The target is the bacterial ribosome maturation factor RimP: MALPPELERIVLDVIKERGCRLYHAELKGNRLEVYIEKQGGASVGDCEAVSRNLSLNLKTARDEWRDIMLDISTPGIERRLYSTEHYRSALGQNVEIRGKGKEEMFEGSLKEVDEDGILIESHTGVGRRISYNEILSAQVKLTTEELFKRR

The starting design is a 69-residue minibinder: MKRRRAFPRIRQNGDKLEYILVFEDEDGEETEFEFDENVDFSGLEDYDYDAVRDEEDFLKLVEEIRKSR

Backbone model:
């Protein structure tokens, strides 16, 4: 987690109280972005409840958080991948990887997830091993075929 | 056809709460449609966002929300 520990604890407590699970949270300036998930899918009502409860808890915890703006969303099916667990959940799916170096973007089917990195395979069958240290961001990028196959 | 290209977002600044419908286009870019507090969002609790398959479906949803009062 990139959040200060007290902020993270409050976020987790509020989300757990709603029966949801934290997918990802990020503090960008004065904006706290929170992505929640729930068995069977999180609703707009879940996001609203989390937002209202989190706002109240932050106002009472610290003056510096009184004016923080909250964005509460669900991750969606073309979700960003932030952790090894997220990558494992995307095994077999098409992914788009943005690299840190001069390389811009890689796309392919996620074939392996290791403790040090991943293996993706292009549509032509060419494999590429990418270390987590080389990844700036990653996202599920469903192909047209995958979009027609509802799970 | 793309599945689940629309999803809800709640944006809160102080006591002001906004309902946002996000549309992600073919290039992965997000477009936000903000709805003020006067729009009735009770119907959104049960809406199947997975049924939004393209831009036309999305625009129909935005129009339906804006007509709800």
């Amino acid at each position: 987690m990139a959040l200060p520990p007290e902020l993270e604890r409050i976020v987790l407590d509020v989300i757990k109280e709603r029966g949801c699970r934290l997918y990802h949270a990020e503090l960008k300036g004065n904006r706290l972005e929170v992505y929640i998930e729930k068995q069977g899918g999180a609703s707009v009502g879940d996001c609203e409840a989390v937002s209202r409860n989190l706002s109240l808890n932050l106002k009472t915890a610290r003056d510096e958080w009184r004016d923080i703006m909250l964005d509460i969303s669900t991750p969606g099916i073309e979700r960003r991948l932030y952790s090894t667990e997220h990558y494992r959940s995307a095994l077999g799916q098409n992914v788009e990887i943005r690299g840190k170096g001069k390389e811009e973007m890689f796309e392919g089917s996620l074939k392996e997830v290791d403790e040090d990195g991943i293996l993706i395979e292009s549509h032509t069958g060419v494999g590429r091993r990418i270390s987590y240290n080389e990844i700036l961001s990653a996202q599920v990028k469903l192909t047209t075929e995958e979009l027609f196959k509802r799970r | 056809m793309k599945r689940r290209r629309a999803f809800p977002r709640i944006r809160q600044n102080g006591d002001k709460l906004e309902y946002i419908l996000v549309f992600e286009d073919e290039d992965g870019e997000e477009t936000e449609f903000e709805f003020d507090e006067n729009v009735d969002f009770s119907g959104l609790e049960d809406y199947d966002y997975d049924a939004v398959r393209d831009e036309e479906d999305f625009l129909k949803l935005v129009e339906e929300i804006r007509k709800s009062r």

The site is a target strand and the helix beside it. The binder's first strand pairs with that strand, with backbone hydrogen bonds from binder Ile10 and Gln12 to target Ile72 and Leu70. The target helix presents Val44, Cys47, Glu48, Ser51 and Arg52. All structures and binding outcomes here come from computation, and none has been measured. Each design is built on, and compared with, the best so far, called the incumbent.

If Asn13Ala and Glu45Leu are introduced into the binder, the predicted verdict is no real change. Position 13 has little contact to lose. Position 45 trades a hydrogen bond to the backbone of target Gly45 for packing against target Val44, perhaps an even exchange. The starting design remains the incumbent.

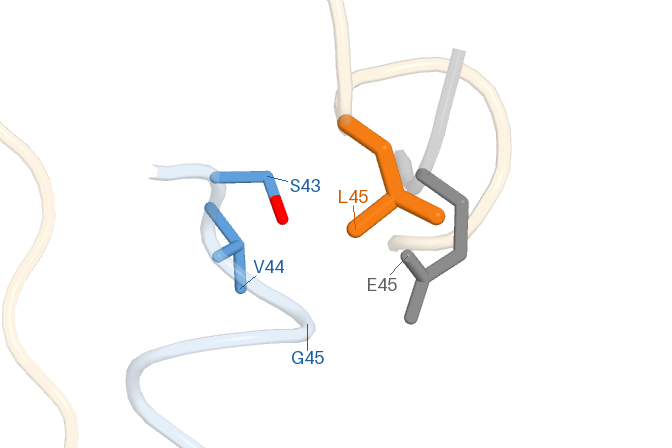
Glu45Leu beside target Ser43, Val44 and Gly45, with the old side chain gray, the new one orange and target residues blue. Here and below, any dashes link polar atoms that lie close in one sampled model; a bond that most other predictions lack is treated as absent in the text.

In the model, Phe33Tyr with Glu45Asp appears to boost binding. Position 33 makes no lasting target contact in either form. The shorter Asp45 nestles against target Ser43 and Val44 and hydrogen-bonds to the latter's backbone, while binder Arg53 gains a salt bridge to target Glu78. A carboxylate suits the exposed amides at the start of a helix, a plausible explanation, although neither substitution is tested alone. Both are carried forward.

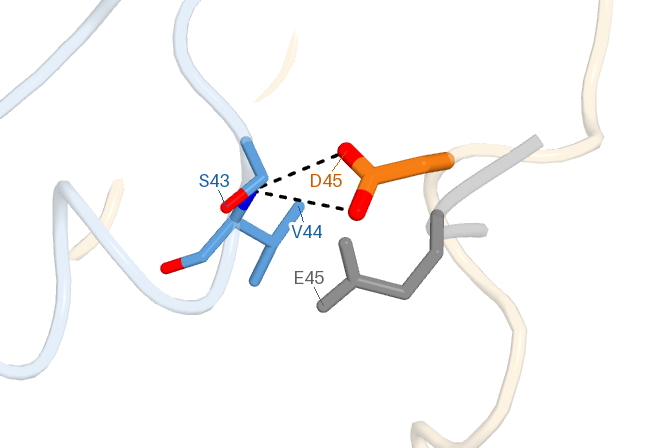
Glu45Asp beside target Ser43 and Val44, with the old binder laid onto the new pose.

Arg11Met and Asp48Ser, within the binding region, are predicted to disfavor binding. Each removes a salt bridge, to target Asp71 and Arg150 respectively. Met11 only grazes the target strand, and binder Asp45 loses its hydrogen bond. Either substitution could be responsible, and neither is kept.

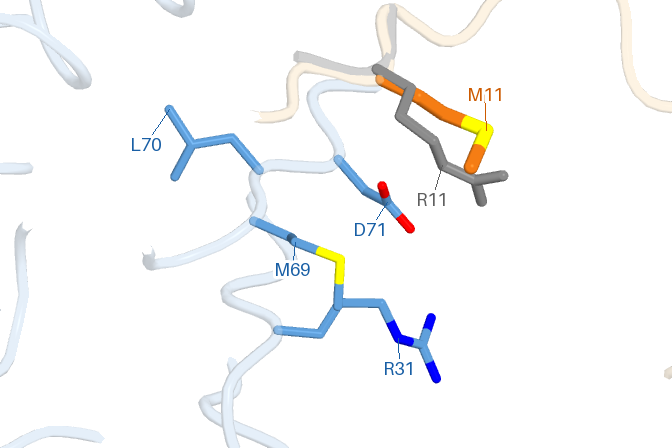
Arg11Met among target Arg31, Met69, Leu70 and Asp71.

Carrying Asp27Ser and Glu32Asp, the binder forms a modelled interaction that roughly matches the incumbent's. Position 27 merely brushes target Arg98 either way. Shortening residue 32 withdraws a negative charge from near target Asp71, with no evident benefit, so the incumbent stays.

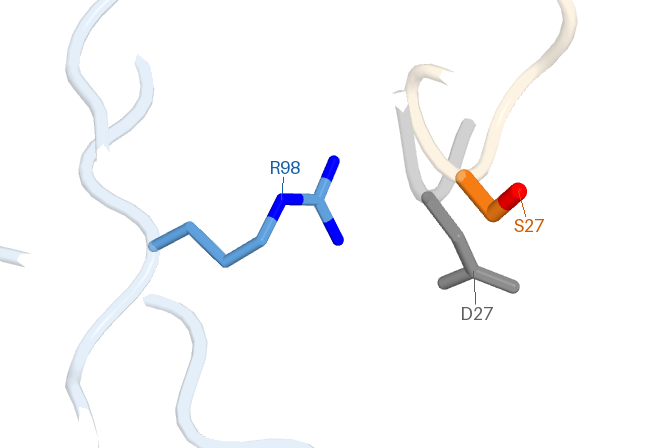
Asp27Ser near target Arg98.

With Arg9Tyr and Asp50Ile, the computed verdict is impairment. Tyr9 still lies against target Asp71 and avoids the arginine's like-charge approach to target Arg31, but Ile50 loses the aspartate's contact with target Ile77. The whole binder also shifts, making the cause hard to assign. The pair is dropped.

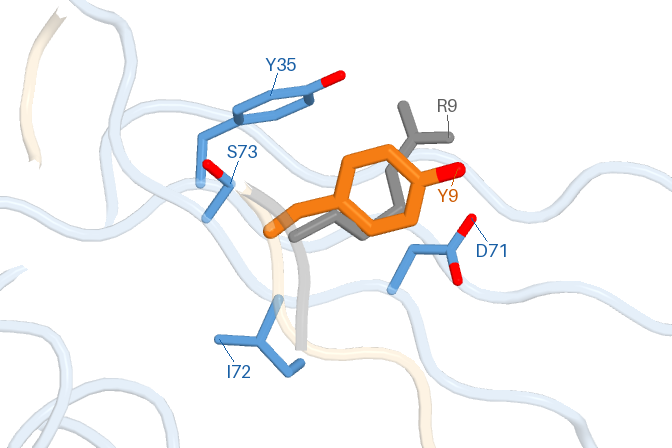
Arg9Tyr beside target Tyr35, Asp71, Ile72 and Ser73.

In the prediction, Ile10Glu alone appears to compromise binding severely. The backbone pairing with target Ile72 survives, but a carboxylate now sits where the isoleucine packed against target Cys47 and Glu48. Burying a charge beside another acid is the likely cost. Binder Gln12 also loses its hydrogen bonds to target Ser51 and Arg52. Isoleucine stays.

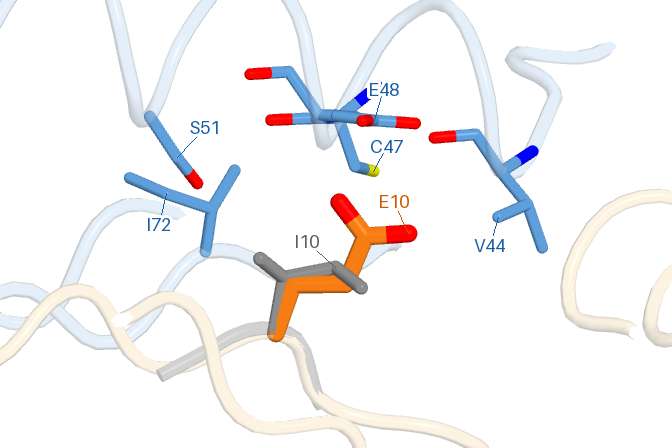
Ile10Glu among target Val44, Cys47, Glu48, Ser51 and Ile72.

Arg53Met, in a binder loop, has an essentially neutral influence on predicted binding. Methionine gives up both the salt bridge to target Glu78 and the contact with target Leu147. Exposed salt bridges often contribute little because water competes for both partners, which may apply here. The incumbent is unchanged.

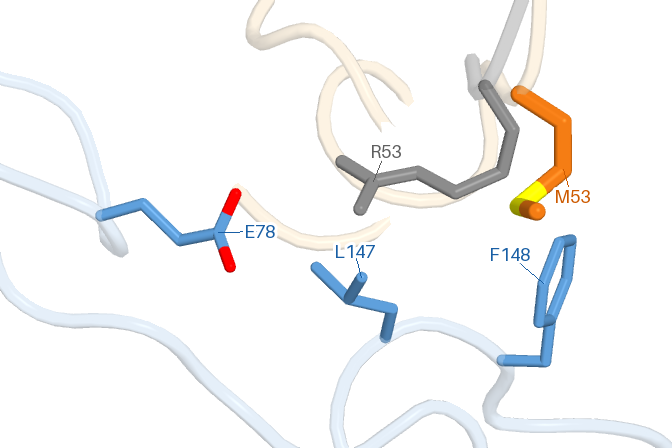
Arg53Met near target Glu78, Leu147 and Phe148.

Carrying Arg11Glu and Asp48Ser, the binder is predicted to bind far more weakly than the incumbent. The salt bridges to target Asp71 and Arg150 vanish again, and Glu11 now faces that Asp71 with a like charge. This design differs from the Arg11Met design only at position 11, so the steeper fall probably reflects repulsion added to lost attraction. It is discarded.

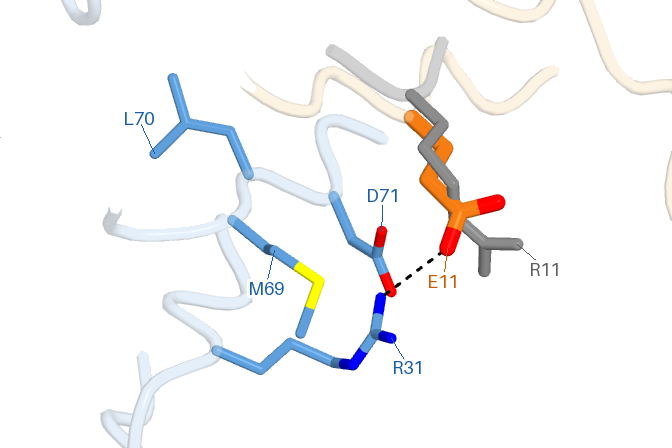
Arg11Glu among target Arg31, Met69, Leu70 and Asp71.

If Gln12Glu and Glu26His are introduced, the predicted verdict is a large impairment. Glu12 keeps the backbone pairing with target Leu70 and bonds to target Ser55, but loses the hydrogen bonds to target Ser51 and the Arg52 backbone. Unlike glutamine, a charged glutamate side chain cannot donate a hydrogen bond, which may matter here. Position 26 also switches its hydrogen bond from target Arg98 to Glu96, so the cause is not isolated. Neither is kept.

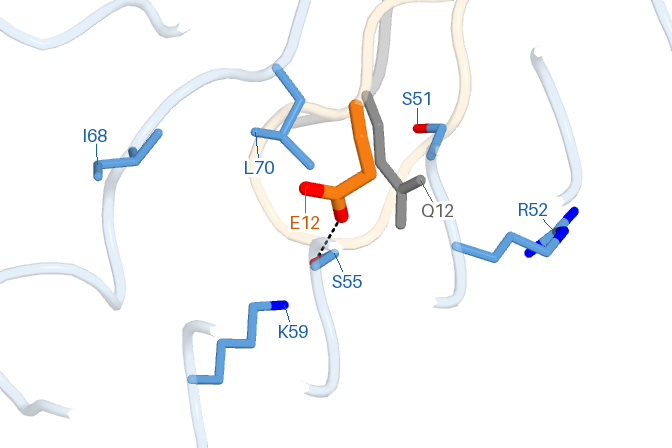
Gln12Glu among target Ser51, Arg52, Ser55, Lys59, Ile68 and Leu70.

By the computation, Ile10Phe with Gln12Glu appears to compromise binding heavily. Phe10 retains the isoleucine's contacts and reaches target Val44, while Glu12 loses the same hydrogen bonds as before. Two large losses sharing Gln12Glu make it the leading suspect, leaving phenylalanine's own effect unknown. The incumbent stands.

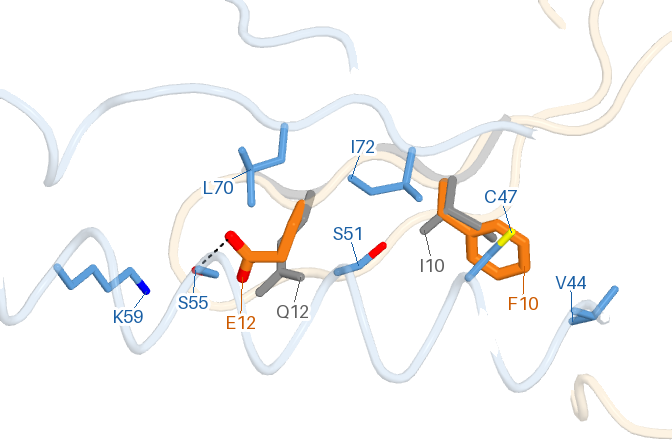
Ile10Phe and Gln12Glu with target Val44, Cys47, Ser51, Ser55, Lys59, Leu70 and Ile72.

Arg11Leu and Asp45Leu, both at the interface, strongly disfavor binding in the model. Leu11 touches target Asp71 but cannot pair with its charge, and Leu45 cannot hydrogen-bond through its side chain to the backbone of target Val44. Binder Arg9 picks up a salt bridge to target Asp71, apparently too little compensation. Both substitutions are dropped.

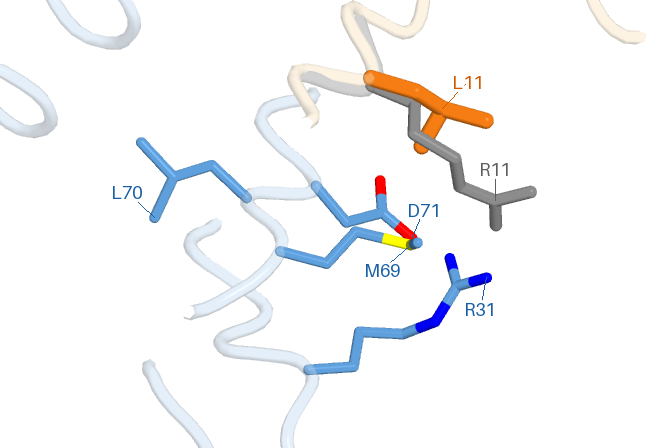
Arg11Leu among target Arg31, Met69, Leu70 and Asp71.

Carrying Arg3Phe, the binder forms a predicted interaction stronger than the incumbent's. Arg3 had paired with target Glu78 and contacted target Lys141, Leu142, Thr143 and Leu147, whereas Phe3 holds no stable contact. Instead, binder Arg4 takes over the salt bridge, rests against target Gln139 and hydrogen-bonds to the backbone of target Val140. The gain therefore seems indirect, arising from a better-placed neighbor. This design becomes the incumbent.

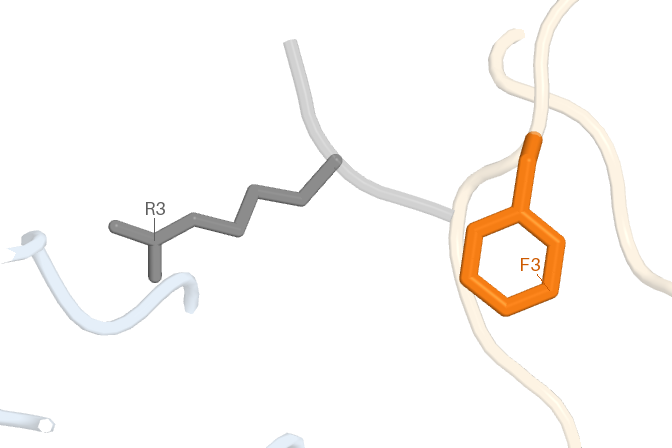
Arg3Phe, with the old binder laid onto the new pose and no target residue close enough to draw.

With Asp48Pro and Arg53Lys, the expected result is weaker binding. Pro48 loses a salt bridge, now to target Arg151, and may constrain its loop. Lys53 keeps a positive charge but leaves target Glu78 and Leu147 for Phe148. The earlier tolerance of Arg53Met points tentatively to the proline. Neither is adopted.

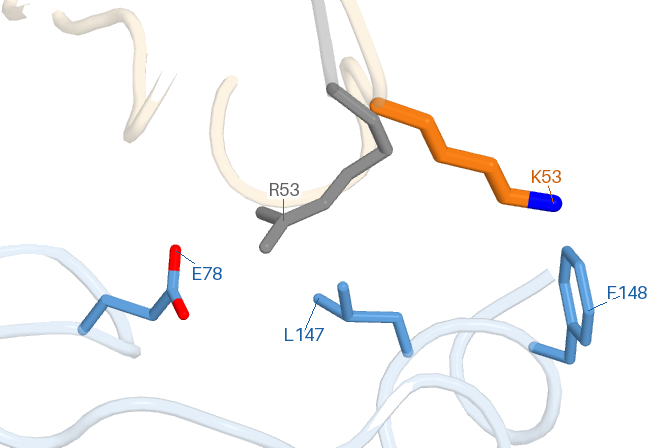
Arg53Lys near target Glu78, Leu147 and Phe148.

In the model, Met1Gly with Leu17Val appears to boost binding. Position 1 has no lasting contact, and the smaller Val17 keeps target Arg52 while releasing target Glu48. Elsewhere, binder Glu24 bonds to target Gln139 and binder Tyr49 meets target Val44, though binder Asp48 loses its salt bridge. These contacts do not single out a cause. Both substitutions enter the incumbent.

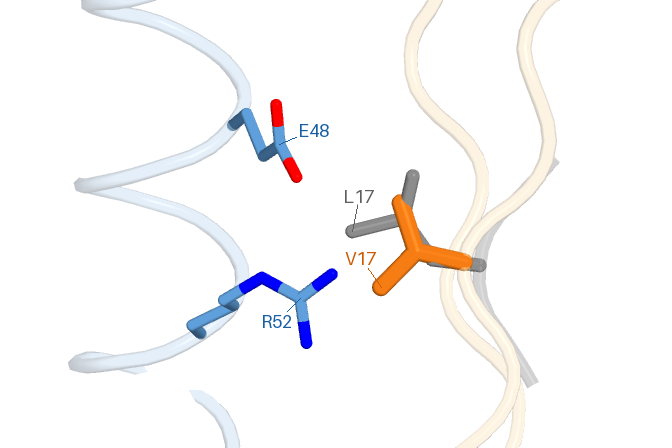
Leu17Val beside target Glu48 and Arg52.

Ala51Leu, in a binder loop, has little influence on computed binding. Leucine reaches target Arg151, where alanine had no steady partner, but this contact at the target's very end seems to add little. Alanine is retained.

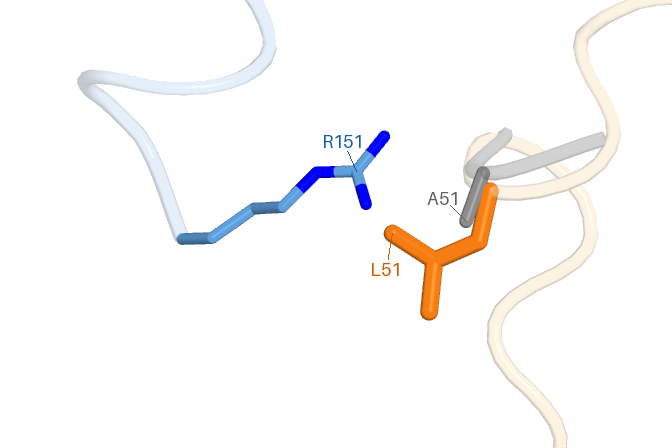
Ala51Leu beside target Arg151.

Carrying Lys2Ser and Ala51Leu, the binder has a weaker predicted interaction than the incumbent. Leu51 again meets target Arg151, and since it is neutral alone, Lys2Ser is implicated, at least in this pairing. Lys2 has no stable target contact, so the effect may be indirect: binder Arg4 loses its hold on target Val140 and Lys141, and binder Glu24 its bond to target Gln139. The pair is dropped.

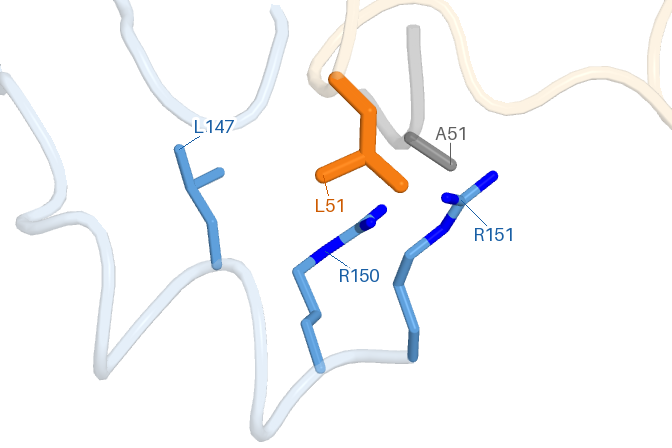
Ala51Leu near target Leu147, Arg150 and Arg151.

If Arg11Lys and Asp15Glu are introduced, the predicted verdict is essentially no change. Lys11 preserves the salt bridge to target Asp71, suggesting that positive charge matters more here than arginine's shape. Glu15 loses the salt bridge to target Lys59 without evident net cost. The incumbent stays.

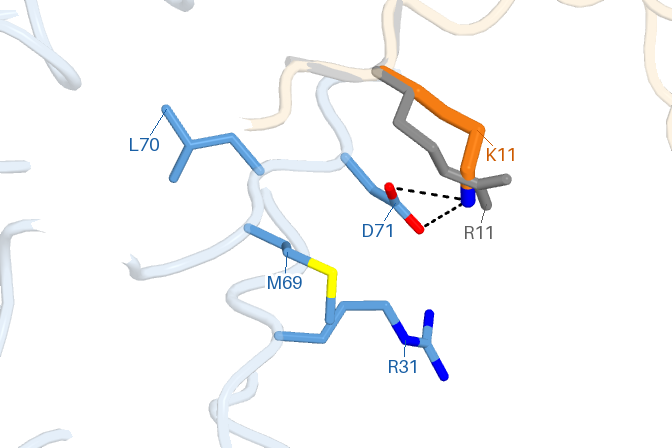
Arg11Lys among target Arg31, Met69, Leu70 and Asp71.

The best design overall carries Met1Gly, Arg3Phe, Leu17Val, Phe33Tyr and Glu45Asp, and is predicted to bind far better than the start, with a confidently modelled interface: GKFRRAFPRIRQNGDKVEYILVFEDEDGEETEYEFDENVDFSGLDDYDYDAVRDEEDFLKLVEEIRKSR

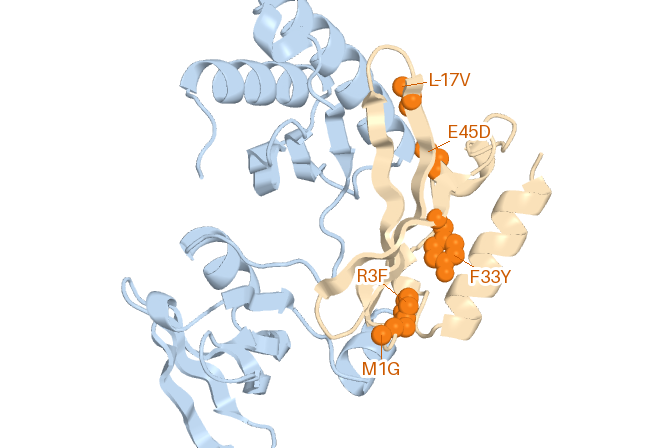
The final complex, with the target pale blue, the binder pale orange and side chains that differ from the start as orange spheres.

The predictions favor a binder whose first strand pairs with target Leu70 and Ile72, with binder positions 10 to 12 carrying the interface. Position 10 wants a hydrophobic side chain such as isoleucine against the target helix. Position 11 wants arginine or lysine opposite target Asp71. Position 12 appears to want glutamine, whose amide bonds to target Ser51 and the Arg52 backbone.

Around this core, the favored design places binder Asp45 at the start of the target helix, Arg4 against target Glu78 and Val140, and a compact Val17 on target Arg52, though none of these contributions is isolated. Binder positions 27, 32, 51 and 53 tolerate some change. The predictions argue against acids at positions 10 to 12 and, less certainly, against an uncharged residue at 11, proline at 48 and substitutions that unseat binder Arg4.